# Varying an antibody Fv against ribosomal silencing factor RsfS

The starting design is an antibody Fv modelled against RsfS from Gammaproteobacteria, where it lies across several strands, their neighbouring loops and a helical patch.

Target sequence: MRTEDLLHCTLNDLSDLKAVNVRPIDVRKITPLADYMVIATGNSSRHVRSIAENLITHMKGRMVCPGGIEGDKDDEWVLVDLGDVIVHIMQQRTRDFYNLEKLWAPVYQDQDEEVALA

Starting design: VH: QVQLVQSGAEVKKPGASVKVSCKAFGYTLNYVFLHWVRQAPGQGLEWVGWIYPVAGNTNYAQKFQGRVTMTRDTSISTAYMELSRLRSDDTAVYYCARPYPHPISFGIWGQGTMVTVSS VL: DIQMTQSPSSVSASVGDRVTIACRASESVYDYLNWYQQRPGKAPQLLIYAANKLASGVPSRFSGSGSGTDFTLTINSLQPEDFATYYCQQMSMDGVTFGGGTKLEIK

This is the structural model for those sequences.
């Protein structure tokens, strides 16, 4: 799957489960390990789990198998590695602590609005 | 078995720098934040900062800002902490630690690296 | 920064005793409070996470309670291996802070 299609599918799957404050970040200038990082918030441990499970299930149906999945059984934070796209699903407090949005500080963030226009 | 294995003890003079390594086994270093914590002899635990290995971004405790640099080489599953302009009160055991099972709980620790700063 | 105050700083106790260690945060950390055990010469080991959840392999004589600003670690029926130093730890937007530690010594 092309990276742009993968990102689009990712954003749609997150939206379908009402993930909060979904932020794609272009990390191609930051790391060779992915093209995009997507940060999203779940309102509870159950919501984080549901978002992650939905994403994984739908990606498998598109023949995209996650390269890695990390997270605890309390589901305050789940990471899903889809290759070109790495997805973080977190409760708000964990998201605030790590503040990954710093990665898309204005110097490197050319694409946030363009990704949203599908 | 998930493990963090650190480099050996170091003896440095004031004004020098030290670089401590932390190699991850049994999990993919990329995916998980890695924290550094130090402990001066006979003292408590002090957080130094974290690195997110995928992106290489960091967050340092204010006390260490400007003197600490955290890096990684994901191809060999290894993280590094470098502390510059060493002083005698930087003498401590330096630990790497990762969150487990909770994102803010340090369930997995390296064995520690003693750094001694003496004239 | 959020200050973490542990009390007592040390305690002497006998095998079989019940010991309670307190940790107070200068502002609410909700339930994001962890407890660690450290034996001499060893790295810390996680005992309790999220205020009251036992880490894997931790004996049931250990328990945690509290939320917000006031937290307690309780050790029921002390064993010889429990003589160590105990630390609480919080994580917030200000960073990570540990309590000053409580040294539990054999009487």
């Amino acid at each position: 799957m092309r990276t742009e299609d993968l990102l689009h599918c990712t954003l749609n799957d997150l939206s379908d489960l009402k993930a909060v404050n979904v932020r794609p970040i272009d990390v191609r200038k930051i790391t060779p390990l992915a093209d995009y990082m997507v940060i999203a918030t779940g309102n509870s441990s159950r919501h984080v789990r549901s978002i992650a499970e939905n994403l994984i299930t739908h990606m498998k149906g598109r023949m995209v198998c996650p390269g890695g999945i990390e997270g605890d059984k309390d589901d305050e934070w789940v990471l899903v590695d889809l290759g070109d796209v790495i997805v973080h699903i977190m409760q708000q407090r964990t998201r605030d602590f790590y503040n990954l949005e710093k990665l898309w500080a204005p110097v490197y963030q050319d694409q946030d609005e363009e990704v949203a226009l599908a | 078995q998930v493990q963090l294995v650190q480099s050996g003890a170091e003896v440095k003079k004031p004004g020098a720098s030290v670089k401590v390594s932390c190699k991850a086994f049994g999990y993919t270093l990329n995916y998980v934040f890695l924290h550094w914590v130090r402990q001066a002899p006979g003292q408590g635990l002090e957080w130094v900062g974290w690195i997110y290995p995928v992106a290489g971004n960091t967050n340092y405790a204010q006390k260490f800002q400007g003197r600490v640099t955290m890096t990684r080489d994901t191809s060999i599953s290894t993280a590094y902490m470098e502390l510059s302009r060493l002083r005698s009160d930087d003498t401590a055991v330096y630990y790497c630690a990762r969150p487990y099972p909770h994102p803010i709980s340090f369930g997995i620790w390296g064995q520690g690296t003693m750094v001694t700063v003496s004239s | 920064d959020i200050q973490m105050t542990q009390s007592p700083s040390s305690v002497s106790a006998s095998v079989g005793d019940r010991v309670t260690i307190a940790c107070r945060a200068s502002e609410s950390v909700y339930d994001y409070l962890n407890w660690y055990q450290q034996r001499p010469g060893k790295a810390p080991q996680l005992l309790i996470y999220a205020a009251n959840k036992l880490a894997s392999g931790v004996p049931s004589r250990f328990s945690g309670s509290g939320s917000g600003t006031d937290f307690t670690l309780t050790i029921n029926s002390l064993q010889p291996e429990d003589f160590a130093t105990y630390y609480c730890q919080q994580m917030s937007m200000d960073g990570v802070t540990f309590g000053g530690g409580t040294k539990l010594e054999i009487k």

Residues are numbered sequentially along each chain. Heavy-chain CDR-H1 and CDR-H2 cover the strands around target M37, E70, L79 and H88, while CDR-H3 reaches the acidic loop at target D72 and E76. Both chains meet the helix bearing target R93, F97 and Y98.

All structures and binding effects here are computed, not measured. Each step mutates the template, meaning the best design so far.

## Step 1: Heavy-chain Y31K/Y52W

Does the Y31K/Y52W variant still hold onto the target as well as before? No, it is predicted to hold on less well.

In the template, heavy-chain Y31 lies against target G68, E70 and L79 and hydrogen-bonds to D81. Heavy-chain Y52 hydrogen-bonds to target H88 and touches L100. The variant cannot be placed reliably, and either lost tyrosine could be responsible.

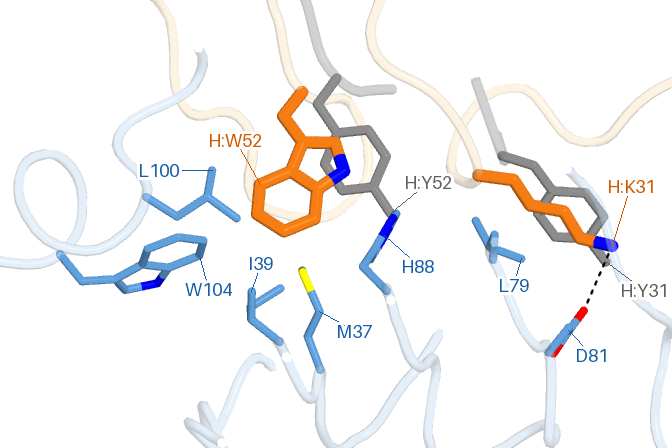
Heavy-chain Y31K/Y52W near target L79, D81 and H88, with old side chains gray, new ones orange and target residues blue. In every panel, a dashed line is a polar contact in that particular model; only those that persist from model to model count as bonds in the text.

## Step 2: Heavy-chain P101E

Does P101E raise, lower or preserve binding? It roughly preserves predicted binding, and the template stays.

Heavy-chain P101 in CDR-H3 only grazes target D72, and the glutamate merely brushes D72 and K73. Heavy-chain I104 gains contact with target F97, without a clear benefit.

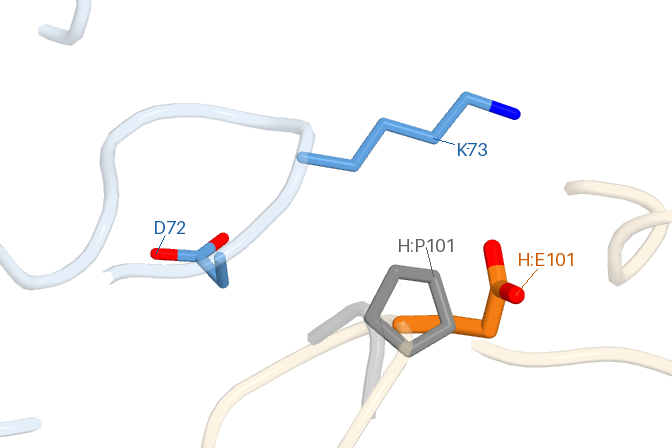
Heavy-chain P101E beside target D72 and K73.

## Step 3: Heavy-chain H102D

Would you expect H102D to destabilise the complex? Yes, the complex is predicted to be less stable.

Heavy-chain H102 rests against target E76 and hydrogen-bonds to it. Aspartate may replace that pairing with repulsion in this template, although the variant's position is too uncertain to tell.

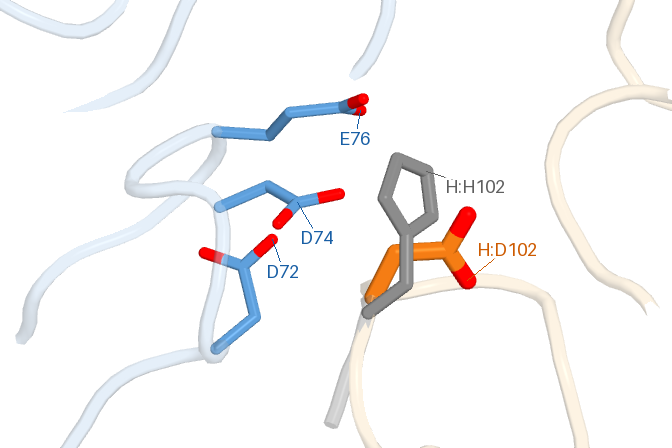
Heavy-chain H102D near target D72, D74 and E76.

## Step 4: Heavy-chain Y31D/H102N

Does the Y31D/H102N variant keep its hold on the target? No, its predicted hold is weaker.

Heavy-chain Y31 and H102 hydrogen-bond to target D81 and E76, respectively. No dependable arrangement emerges for the variant. Trading the tyrosine ring for an acid beside target E70 and D81 is plausibly costly, but its share is not isolated.

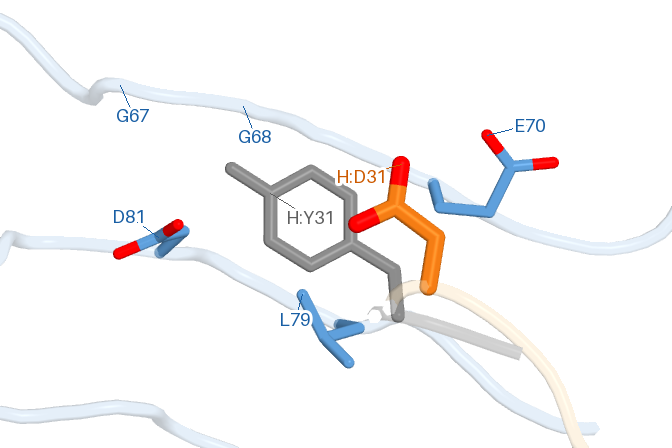
Heavy-chain Y31D near target E70, L79 and D81.

## Step 5: Heavy-chain W50G

Is binding raised, lowered or preserved by W50G? Predicted binding is lowered.

Heavy-chain W50 in CDR-H2 leans on target Y98. Glycine removes the whole side chain, probably leaving a gap and loosening the backbone, though the resulting complex cannot be modelled with confidence.

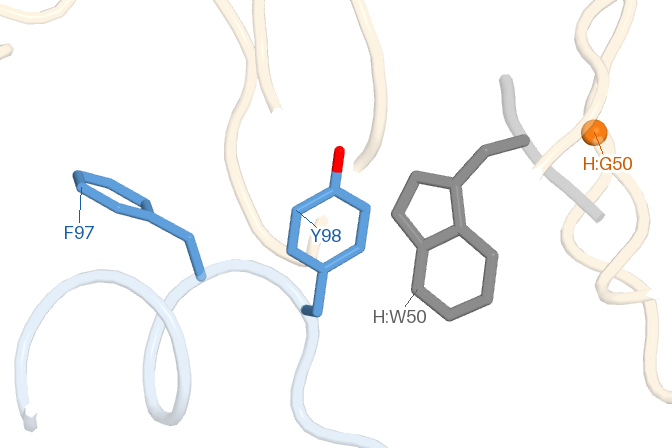
Heavy-chain W50G beside target F97 and Y98.

## Step 6: Heavy-chain V54W and light-chain Y32D

Would you expect V54W/Y32D to destabilise the complex? Yes, destabilisation is predicted.

Heavy-chain V54 nestles against target L33 and M37, while light-chain Y32 contacts target R93 and hydrogen-bonds to E76. Tryptophan may crowd the first site, and aspartate may repel target E76. Both ideas are tentative, since the variant has no reliable placement.

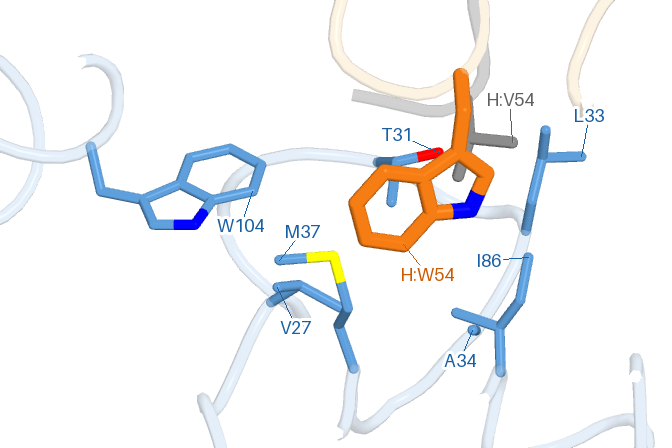
Heavy-chain V54W near target T31, L33 and M37.

## Step 7: Heavy-chain P101E/P103S

Does the P101E/P103S variant hold on as well as before? Yes, and it is predicted to hold far better, becoming the template.

The Fv shifts on the target. Heavy-chain E101 now touches target K73 and hydrogen-bonds to its backbone, despite the nearby negative charge of D72. Heavy-chain S103 keeps the backbone hydrogen bond to target Y98 but gives up proline's packing against D72, E76, W77 and T94.

Heavy-chain F33 gains target L103 and heavy-chain Y100 bonds to target K73, while heavy-chain H35 and W50 lose contacts with the helix. Since P101E alone changes little, serine may let the loop settle where the glutamate is useful. P103S is not tested alone.

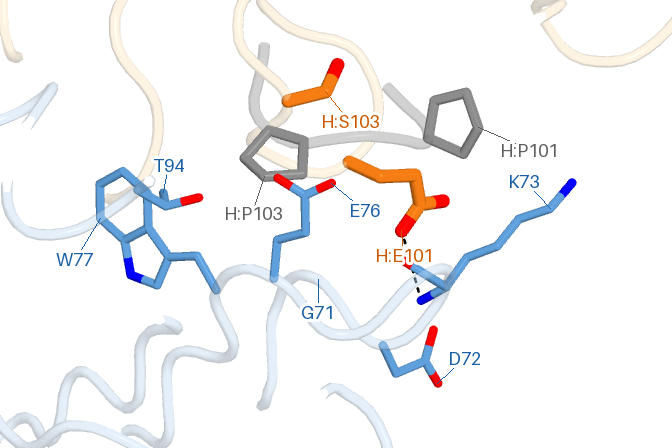
Heavy-chain P101E/P103S near target D72, K73, E76 and W77.

## Step 8: Heavy-chain E101W

Does E101W raise, lower or preserve binding? Computed binding is about the same, so the template keeps glutamate.

Tryptophan exchanges the contacts with target K73 for packing against E70, G71 and D75. Elsewhere, heavy-chain T28 gains a hydrogen bond to target E70 as heavy-chain Y31 loses its bond to target D81. The gains and losses appear to cancel.

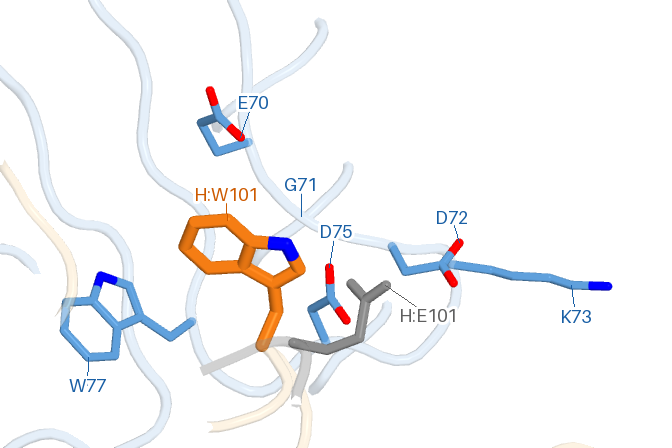
Heavy-chain E101W near target E70, G71, K73 and D75.

## Step 9: Light-chain V96S

Would you expect V96S to destabilise the complex? No, it is predicted to stabilise it, and the mutation joins the template.

Neither valine nor serine at this CDR-L3 position makes lasting contact with the target, so the effect is presumably indirect. Heavy-chain N57 and T28 gain hydrogen bonds to target W104 and E70, respectively, while losses include the salt bridge from heavy-chain R98 to target E70. These contacts do not clearly explain the gain.

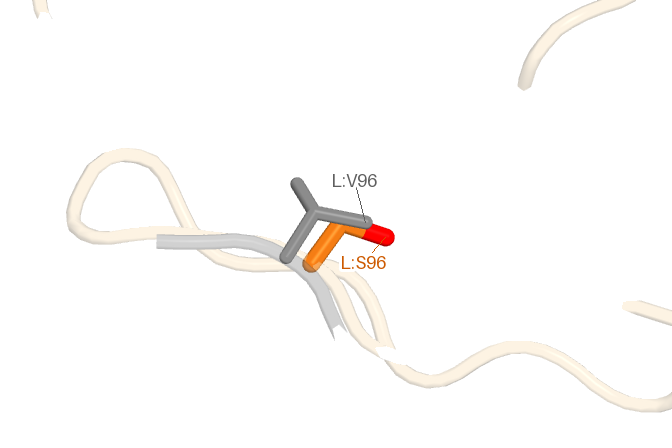
Light-chain V96S, with no target residue close enough to be drawn.

## Step 10: Heavy-chain N57S/I104L

Does the N57S/I104L variant grip the target as well as the template? No, its predicted grip is far weaker.

Heavy-chain N57 hydrogen-bonds to target W104, and heavy-chain I104 sits against target F97 and Y98. Serine may be too short, or leucine's different branching may fit the rings poorly. No trustworthy structure emerges to favour either explanation.

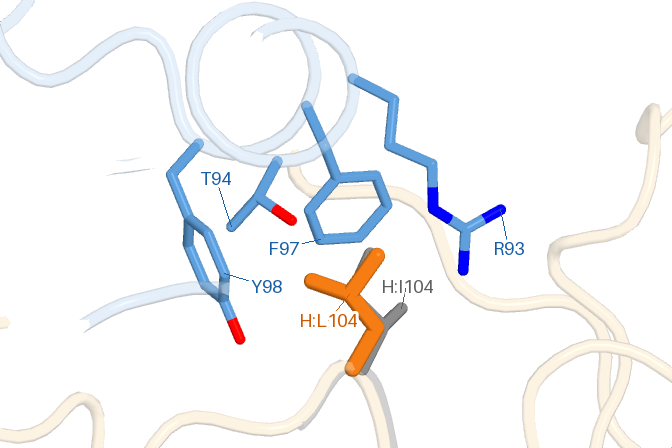
Heavy-chain I104L near target F97 and Y98.

## Step 11: Light-chain Y32M

Does binding rise, fall or stay level with Y32M? It is predicted to fall sharply.

Light-chain Y32 in CDR-L1 lies against target R93 and F97. A flat ring suits both arginine and phenylalanine, and flexible methionine probably cannot supply that surface. How this variant sits remains unresolved.

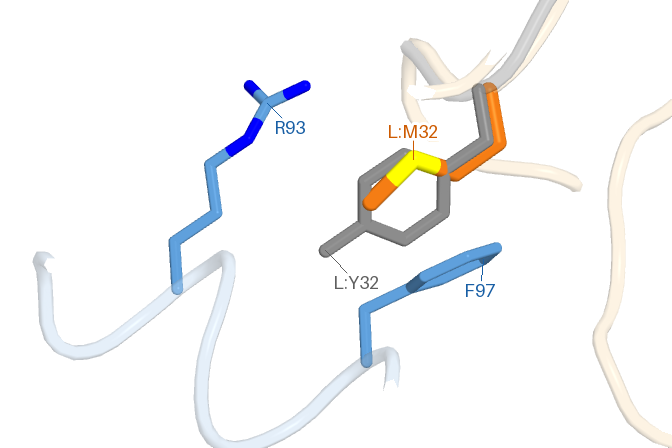
Light-chain Y32M beside target R93 and F97.

## Step 12: Heavy-chain F33L and light-chain S92T

Would you expect F33L/S92T to destabilise the complex? Yes, the predicted loss of stability is large.

Heavy-chain F33 reaches target W77, Y98, L100 and L103, whereas leucine retains only Y98. Light-chain position 92 just skims target F97 with either side chain. The lost hydrophobic packing looks the likelier cause, although the mutations are not tested separately.

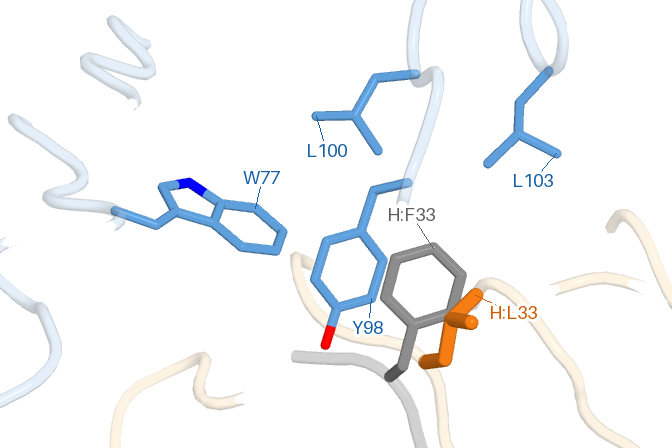
Heavy-chain F33L near target W77, Y98, L100 and L103.

## Step 13: Heavy-chain Y31W/V54L

Does the Y31W/V54L variant still hold on as well? No, it is expected to hold on much less well.

Tryptophan keeps tyrosine's contacts with target L79 and I86 but loses M37. Leucine still touches target L33 and M37 and keeps the backbone hydrogen bond to T31, but no longer packs against it. Heavy-chain N57 also loses its bond to target W104. The added bulk may spoil a close fit, though these modest changes only partly explain the drop.

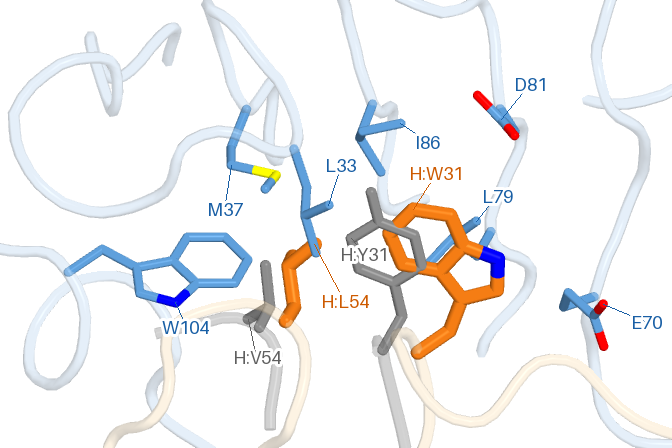
Heavy-chain Y31W/V54L near target L33, M37, L79 and I86.

## Step 14: Heavy-chain H102D/S103P

Does H102D/S103P raise, lower or preserve binding? It raises predicted binding, and both mutations enter the template.

The restored proline again meets target D72, E76, W77 and T94, and heavy-chain Y31 regains its hydrogen bond to target D81. Aspartate gives up histidine's contacts with target W77 and Y98 and sits near the like charge of E76.

Proline's packing may outweigh that repulsion, but neither mutation is isolated here. The same D102 and P103 pair fares poorly in step 3, without heavy-chain E101 and light-chain S96, so its surroundings seem to matter.

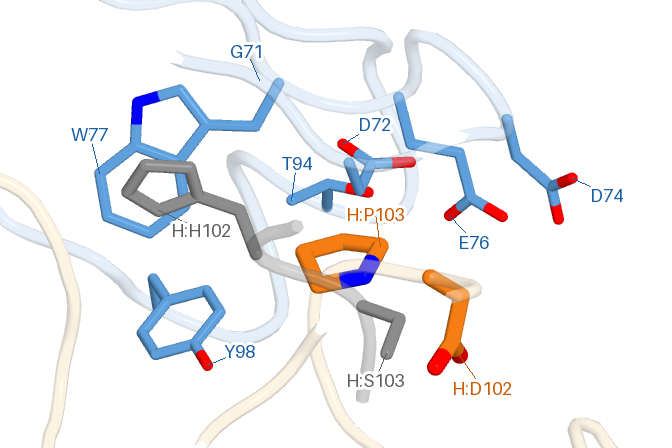
Heavy-chain H102D/S103P near target D72, E76, W77 and T94.

## Step 15: Heavy-chain Y52M and light-chain M93H

Would you expect Y52M/M93H to destabilise the complex? Yes, the modelled complex is far less stable.

Heavy-chain Y52 spans target W77, H88 and W104, while methionine reaches only H88. Light-chain M93 presses against target F97 and Y98, while histidine only grazes D96 and F97. Both mutations thin the packing against aromatic residues, so either or both could account for the loss.

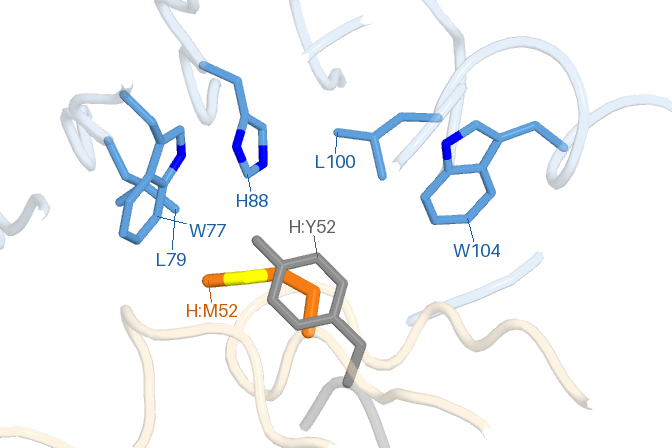
Heavy-chain Y52M near target W77, H88 and W104.

## Step 16: Heavy-chain Y31F/D102F

Does the Y31F/D102F variant hold the target as well as before? No, it is predicted to hold less well.

Lacking the hydroxyl, heavy-chain F31 cannot hydrogen-bond to target D81 and settles against L79 and I86. Heavy-chain F102 replaces the like-charge pairing with packing against target E76 and R93, while heavy-chain Y52 loses target W77 and H88. The losses seem to outweigh any relief from repulsion.

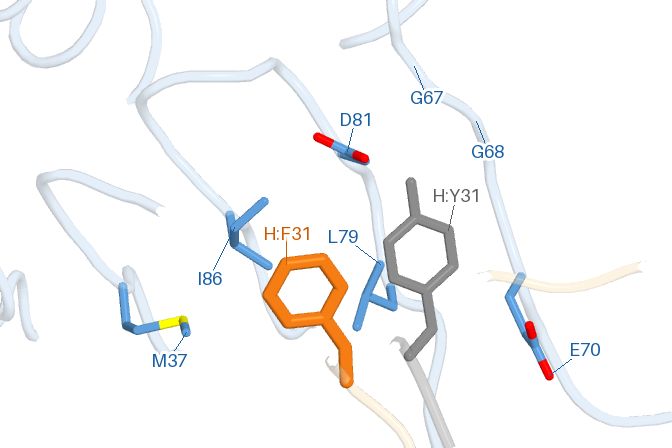
Heavy-chain Y31F near target L79, D81 and I86.

## The best design and what RsfS wants from a binder

The step 14 variant ranks highest, with far better predicted binding than the start. It carries heavy-chain P101E/H102D and light-chain V96S, with heavy-chain position 103 back at proline.

Final design: VH: QVQLVQSGAEVKKPGASVKVSCKAFGYTLNYVFLHWVRQAPGQGLEWVGWIYPVAGNTNYAQKFQGRVTMTRDTSISTAYMELSRLRSDDTAVYYCARPYEDPISFGIWGQGTMVTVSS VL: DIQMTQSPSSVSASVGDRVTIACRASESVYDYLNWYQQRPGKAPQLLIYAANKLASGVPSRFSGSGSGTDFTLTINSLQPEDFATYYCQQMSMDGSTFGGGTKLEIK

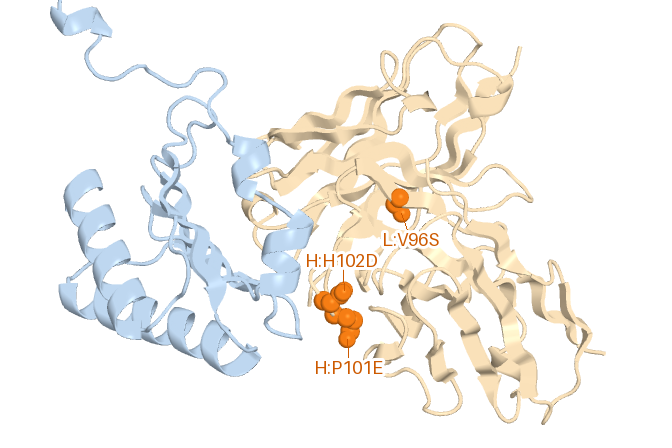
The final complex, with the target pale blue, the binder pale orange and side chains that differ from the start as orange spheres.

The predictions favour aromatic and hydrophobic side chains against target W77 and the helical patch. Light-chain Y32, against target R93 and F97, and heavy-chain W50 have support from single mutations. Heavy-chain F33, Y52 and I104 and light-chain M93 also cover this surface, though their evidence comes from paired mutations.

On the strands, the favoured residues are heavy-chain Y31, whose hydroxyl can reach target D81, and compact heavy-chain V54 beside target M37. Nearby, polar heavy-chain N57 bonds to target W104.

CDR-H3 is best judged as a unit. In the best design, heavy-chain Y100 and E101 make backbone hydrogen bonds with the loop at target K73, and heavy-chain P103 supplies packing. Position 101 tolerates varied side chains, whereas the choices at 102 and 103 appear to depend on context. Away from direct contact, serine is favoured over valine at light-chain 96.

The predictions argue against stripping the interface's aromatic rings and, more tentatively, against placing a charge at heavy-chain 31 or enlarging heavy-chain 31 and 54.